# Nanobody variants against methylmalonyl-CoA epimerase

Target, methylmalonyl-CoA epimerase: MDLVQIAQRADDLERATAFYTLLLGSPPVATYEPPGLVFFDLGGVRLLIEHGAPSATVYLRVEDIDAAVAQAREAGTEVASEPHVIFAHADDTLGPRGTDEWQAFIRDSEGNLVGLVEHRPR

Starting nanobody, numbered sequentially along the chain: QVQLQESGGGSVQAGGSLTLSCAASGYTSSIIRMGWFRQAPGKENEGVAAIKVILGTKTYADSVKGRFTISRDNAKDTVYLRMNSLKPEDTAIYYCASKNYYAKTRDTYDYWGQGTQVTVSS

Predicted starting complex, target first:
Amino acid sequence: MDLVQIAQRADDLERATAFYTLLLGSPPVATYEPPGLVFFDLGGVRLLIEHGAPSATVYLRVEDIDAAVAQAREAGTEVASEPHVIFAHADDTLGPRGTDEWQAFIRDSEGNLVGLVEHRPR
Amino acid sequence: QVQLQESGGGSVQAGGSLTLSCAASGYTSSIIRMGWFRQAPGKENEGVAAIKVILGTKTYADSVKGRFTISRDNAKDTVYLRMNSLKPEDTAIYYCASKNYYAKTRDTYDYWGQGTQVTVSS
């Protein structure tokens, strides 16, 4: 079984498209109007932005969570939770063994939470 | 409009190192991704490395992985390419490029620097 697509709600599709184009550093893979669908690529998984869709919380990998949060803040993005350690990986079950998992949350233009994750060597 | 200025090119013996810099000016808040490209005599222009502005995601051409490192100084809108273990086949004009927020295609860059020569002798 493979994950194919995740959806995010947008009240303003143009605004949300602008937000994710900036955040992800790439324009949409596809846009359909009508009915108002915008697709981004998350490393082989489609991110659908759609009016009225129920949102999922997505977590994006970053190499330097402090830098990513600083850049997002400079771009005007709301930081909902500052970087902090949430888990230490003693084995490979949930992440790379010997790393601490650092997480932060930002809010997209539509109010959805987006997680940022760094696996930092201990 | 965005202006890009490369520096740091020069001559070095095989096995040596160089660091290239690219300073961006103008409407730099529109930049979502920056990249380094190179063109050797008689060859096609080739992507070398890229970095996404917000999340810091880095990509490298296979021919330079493990030898080259791209990085960005967020405070100065400057991107660097640290080139280690240089080989004669790395001899080329290296160009800095930036992708704009409103770019329509995924694989094109909107603004280009003038290029800086890197020469690696045996």
């Amino acid at each position: 079984m493979d994950l194919v697509q995740i959806a995010q709600r947008a009240d303003d599709l143009e605004r949300a498209t602008a937000f994710y184009t900036l955040l992800l550093g790439s324009p949409p893979v596809a846009t359909y109007e009508p009915p108002g669908l915008v697709f981004f690529d998350l490393g082989g998984v489609r991110l659908l932005i759609e009016h009225g869709a129920p949102s999922a919380t997505v977590y994006l990998r970053v190499e330097d969570i402090d830098a990513a949060v600083a850049q997002a803040r400079e771009a005007g993005t709301e930081v909902a939770s500052e970087p902090h350690v949430i888990f230490a990986h003693a084995d490979d079950t949930l992440g790379p063994r010997g790393t601490d998992e650092w997480q932060a949350f930002i809010r997209d233009s539509e109010g959805n939470l987006v997680g940022l994750v760094e696996h930092r060597p201990r | 409009q965005v202006q890009l200025q490369e520096s740091g090119g020069g001559s070095v013996q095989a096995g040596g190192s160089l660091t290239l810099s690219c300073a961006a000016s103008g409407y730099t808040s529109s930049i979502i991704r920056m990249g380094w490209f190179r063109q050797a005599p008689g060859k096609e222009n080739e992507g070398v490395a890229a970095i996404k502005v917000i999340l810091g995601t880095k990509t490298y051409a296979d021919s330079v992985k493990g030898r080259f490192t791209i990085s960005r100084d967020n405070a100065k809108d400057t991107v660097y390419l640290r080139m280690n273990s240089l080989k004669p086949e790395d001899t080329a004009i290296y160009y800095c490029a930036s992708k704009n927020y409103y770019a329509k295609t995924r694989d094109t860059y909107d603004y280009w620097g003038q290029g800086t020569q890197v020469t690696v002798s045996s």

All structures and binding effects described here were computed, and none was measured.

1. I32L and I54E together sharply reduced predicted binding. In the starting nanobody, Ile32 of CDR1 lay against target Leu22 and Gly25, while Ile54 of CDR2 sat between two target helices, touching Leu22, Leu23, Gln71 and Ala72. The variant could not be placed reliably. Burying a carboxylate beside leucines is a plausible cause, although Leu32 may have contributed.

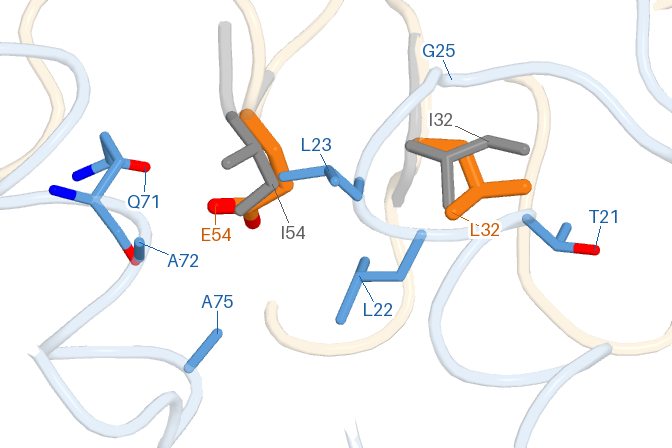
I54E and I32L laid onto the earlier pose near target Leu22, Leu23, Gly25 and Gln71, with old side chains gray, new ones orange and target residues blue. These views use one predicted model apiece and draw its polar contacts as dashes; only those that persist from model to model count as bonds in the text.

2. With I54M and Y102F, the modelled interaction got weaker. Met54 reached the same target residues as isoleucine, and CDR3 position 102 made no lasting contact with either ring. The contacts do not explain the loss, though a flexible methionine may pay more to settle between the helices.

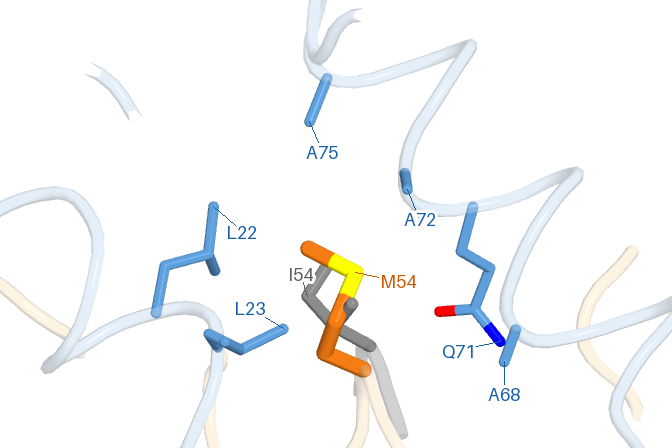
I54M beside target Leu22, Leu23, Gln71 and Ala72.

3. R33Y, L55F, Y101F and T105P left predicted binding greatly reduced. Arg33 of CDR1 had hydrogen-bonded to the target's Gly25 backbone and Ser26, and Leu55 of CDR2 had nestled against target Leu23, Leu60 and Val62. In CDR3, Tyr101 and Thr105 had only grazed target Thr21 and Pro27, respectively. No dependable pose emerged, perhaps because tyrosine could not reproduce arginine's bonds or phenylalanine crowded the leucine's site.

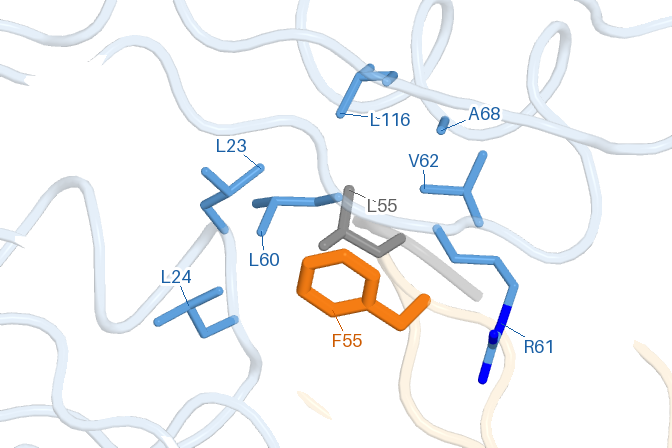
L55F among target Leu23, Leu60 and Val62.

4. I32V alone weakened the modelled interaction. Val32 still met target Leu22 and Gly25, and the nanobody's Leu55 even added contact with target Leu24 and a backbone hydrogen bond to Glu63. Valine is one carbon smaller than isoleucine, so it probably filled the space at the end of the helix less well.

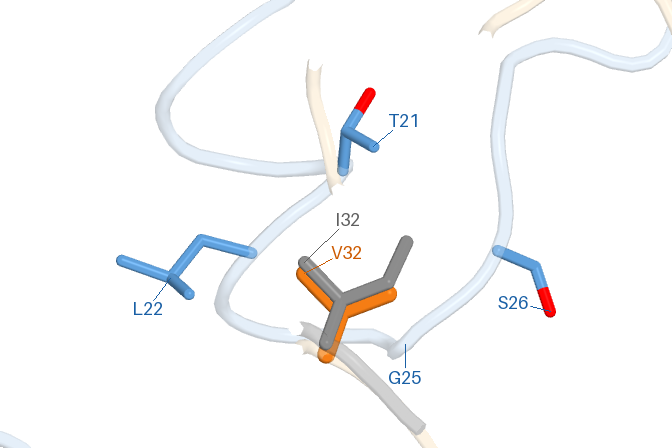
I32V next to target Leu22 and Gly25.

5. Predicted binding also fell with S29K and I54M. Lys29 in CDR1 brushed target Glu74, where serine had had no regular partner, and Met54 again kept isoleucine's neighbours. Two losses sharing methionine cast suspicion on it, but it was never tested alone.

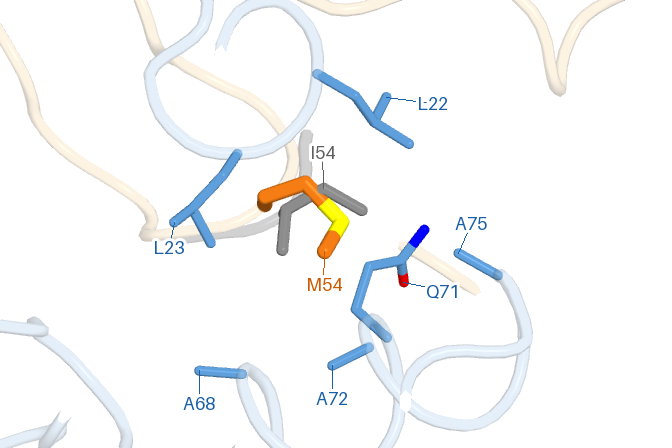
I54M with target Leu22, Leu23, Ala68, Gln71 and Ala72.

6. R33Q with I54Q made the modelled interaction much weaker. Gln33 lost arginine's hydrogen bonds and only skimmed target Gly25, suggesting that it lacked the necessary reach. Gln54 put a polar amide beside target Leu22 and Leu23 and gave up Ala72. The nanobody's Lys99 also came away from target Pro27, and the starting design remained the incumbent.

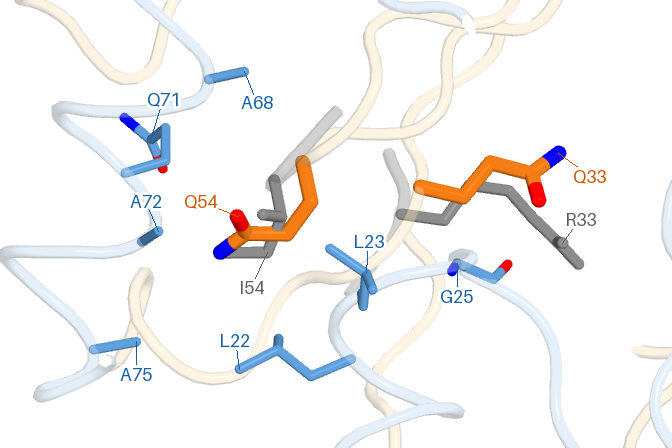
I54Q and R33Q near target Leu22, Leu23, Gly25 and Gln71.

7. K99L improved predicted binding. Lys99 in CDR3 had rested against target Pro27, whereas leucine made only glancing contact along the Gly25, Ser26 and Pro27 loop. Tighter packing therefore does not account for the gain; removing a charge beside this uncharged loop may have helped. The variant became the incumbent.

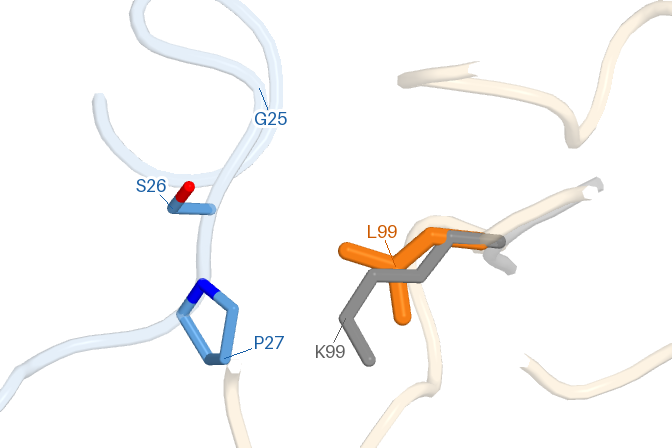
K99L beside target Gly25, Ser26 and Pro27.

8. Adding I32L and L55I cut predicted binding severely. In the incumbent, Ile32 spanned target Thr21, Leu22, Gly25 and Ser26, and leucine there lost Ser26. Ile55 exchanged target Leu60 for Leu24 and formed a backbone hydrogen bond with Glu63. The adjacent Ile54 left target Gln71 and Ala72 for Ala68. Moving a side-chain branch seems to have been enough to reseat CDR2, and new contacts from the nanobody's Lys52 and Tyr101 did not compensate.

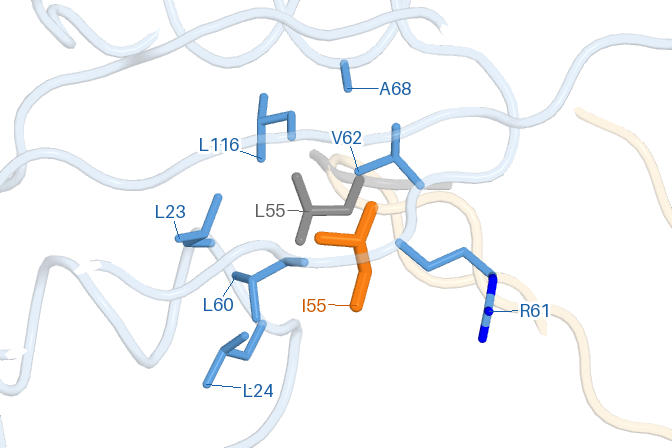
L55I among target Leu23, Leu24, Leu60 and Val62.

9. The modelled interaction grew stronger with K52R and D110T. Arg52 in CDR2 kept lysine's hydrogen bond to the target's Leu24 backbone and its contact with Gly25, but no longer packed against Leu24. CDR3 position 110 had no persistent target contact before or after, while the nanobody's Lys58 came to rest on target Glu63. Removing an aspartate could suit an acidic target, although neither edit can be credited separately. Both were carried forward.

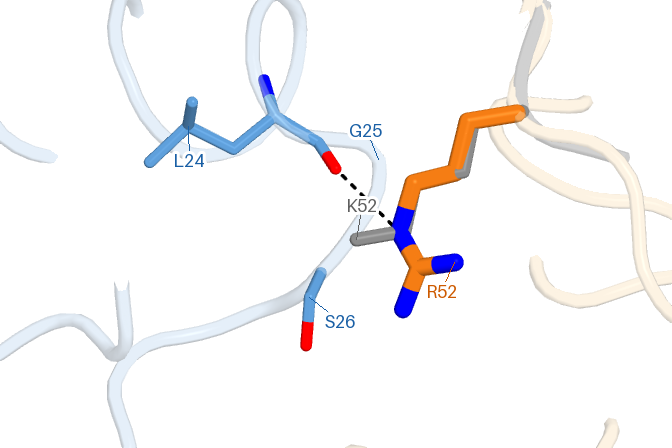
K52R alongside target Leu24, Gly25 and Ser26.

10. I54K and L99G brought a large reduction in predicted binding. Lysine placed a charge where Ile54 had packed between the target helices, and glycine removed the side chain that had skirted target Gly25 to Pro27. With no trustworthy pose, the explanation is tentative, but position 54 had now fared badly in variants carrying either charge.

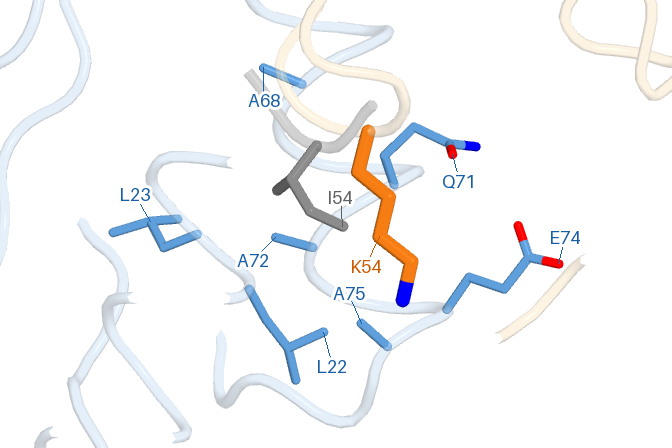
I54K laid onto the earlier pose near target Leu22, Leu23, Gln71 and Ala72.

11. R52K, A103P, R106G and Y109K together improved predicted binding. The restored Lys52 regained its packing on target Leu24 and kept the backbone hydrogen bond. In CDR3, Ala103 had grazed target Pro27, and proline grazed Ala18 instead. Gly106 surrendered arginine's contacts with target Pro27 and Val29 and its salt bridge to Asp41, while position 109 still had no steady partner. The unedited Tyr101 now lay against target Ala18, Thr21 and Leu22, although Leu55 lost target Leu60. Proline and glycine may have reshaped CDR3 so that the tyrosine ring could cover the helix. This variant took over as the incumbent.

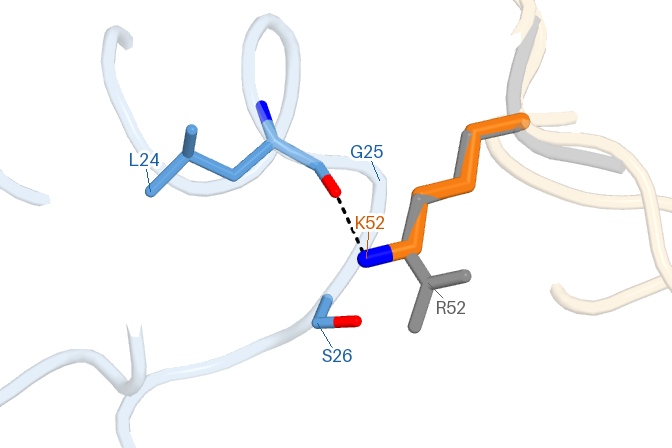
R52K beside target Leu24, Gly25 and Ser26.

12. With I32Y, L55V, L99S and Y101W, the modelled interaction became far weaker. Tyr32 spread onto target Thr21, Ser26 and Pro27, and Trp101 reached Thr17, Pro27 and Pro28 but left Leu22. Val55 lost target Leu23 while gaining a backbone hydrogen bond to Glu63, and Ser99 made no sustained contact. The nanobody's Arg33 lost its hydrogen bonds, and Lys52 its packing on target Leu24. The larger rings touched more surface, but may have displaced more valuable interactions.

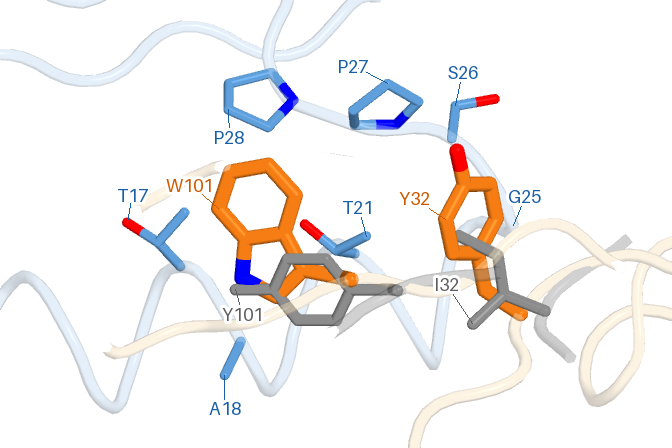
Y101W and I32Y near target Thr17, Ala18, Thr21, Gly25 and Pro27.

13. L55Y on its own reduced predicted binding drastically. Leu55 had fitted against target Leu23 and Val62, and with tyrosine the complex had no reliable arrangement. This nonpolar recess probably cannot take a rigid ring, which would also fit the earlier variant containing Phe55.

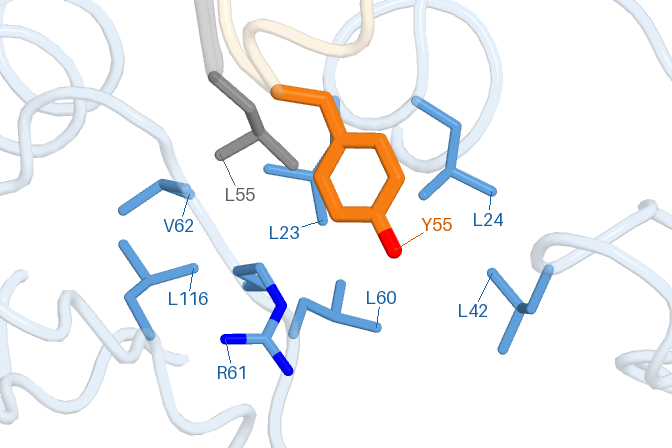
L55Y among target Leu23, Leu24, Leu60 and Val62.

14. K52E and I54L weakened the modelled interaction greatly. Glu52 stayed against target Leu24 and Gly25 but lost the hydrogen bond, as expected for a carboxylate that cannot donate to a backbone carbonyl. Leu54 kept target Leu22 and Ala72, lost Leu23, and replaced packing on Gln71 with a backbone hydrogen bond. Framework Asn74 also bonded to target Gln71, but the nanobody's Tyr101 slipped off Leu22. The new polar contacts apparently could not repay those losses.

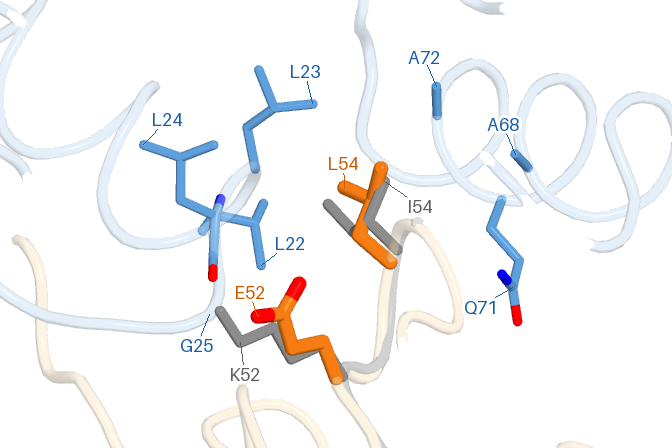
I54L and K52E near target Leu22, Leu23, Leu24, Gly25 and Gln71.

15. Predicted binding dropped steeply with I32H and I54K. Both isoleucines had leaned on target Leu22, and the variant yielded no credible pose. Polar side chains on either side of that leucine would presumably shed water and gain little in return.

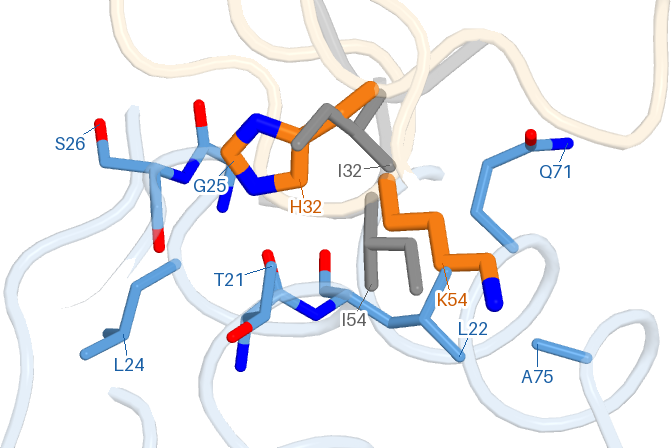
I54K and I32H laid onto the earlier pose around target Leu22, Gly25 and Gln71.

16. R33H with Y101W gave a much weaker modelled interaction. His33 kept the hydrogen bond to the target's Gly25 backbone but lost the one to Ser26. Trp101 held target Thr21 and picked up Thr17 while leaving Ala18 and Leu22. The nanobody's Lys52 again lost its packing on target Leu24, despite added contacts from Ile32 and Leu55. Histidine may be too short and tryptophan too broad for these sites.

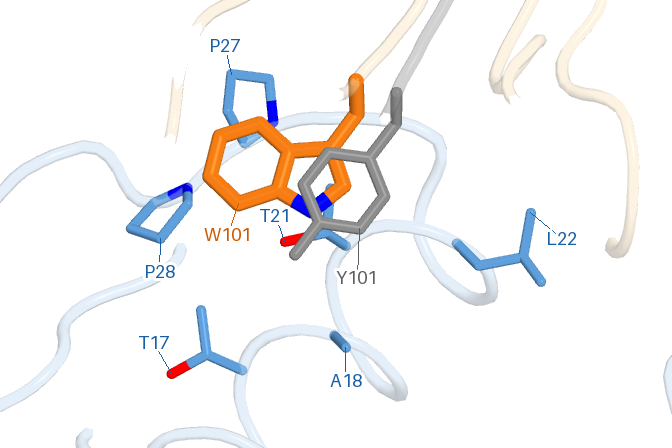
Y101W beside target Thr17, Ala18, Thr21 and Leu22.

The best design was variant 11, with predicted binding greatly improved over the start and a confidently modelled interface. It carried K99L, A103P, R106G, Y109K and D110T, all in CDR3, with position 52 back at lysine.

Final nanobody: QVQLQESGGGSVQAGGSLTLSCAASGYTSSIIRMGWFRQAPGKENEGVAAIKVILGTKTYADSVKGRFTISRDNAKDTVYLRMNSLKPEDTAIYYCASLNYYPKTGDTKTYWGQGTQVTVSS

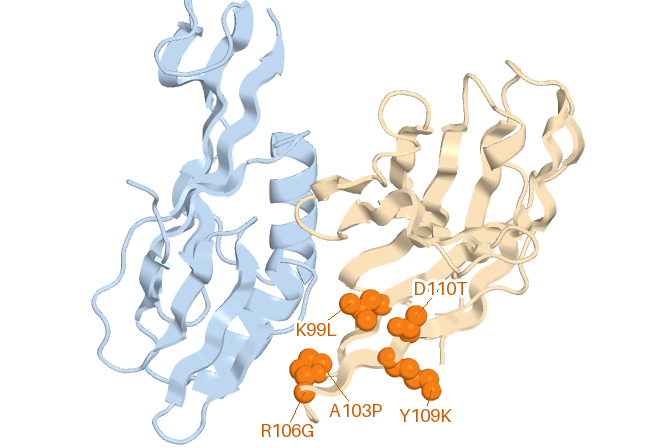
The final complex, with the target pale blue, the nanobody pale orange and side chains that differ from the start as orange spheres.

Against this target, the predictions favor closely fitted aliphatic side chains on the nanobody: Ile32 against target Leu22 and Gly25, Ile54 between the helices at Leu22, Leu23, Gln71 and Ala72, and Leu55 against Leu23 and Val62. They also favor long hydrogen-bond donors, with Arg33 reaching target Gly25 and Ser26, and lysine or arginine at 52 reaching the Leu24 backbone. CDR3 did best with leucine at 99 and a loop that laid Tyr101 on target Ala18, Thr21 and Leu22. At the rim of the final model, the nanobody's Lys58 formed a salt bridge with target Glu63, Asn74 touched Gln71 and Thr108 touched Pro27.

The predictions argue against a smaller side chain at 32 or a ring at 55, each tested alone. From combined edits, they also discourage polar or charged residues at 32 and 54, replacement of Arg33, an acid at 52 and tryptophan at 101. Even exchanging leucine and isoleucine at 32, 54 or 55 accompanied large predicted losses, so shape appears to matter as much as hydrophobicity.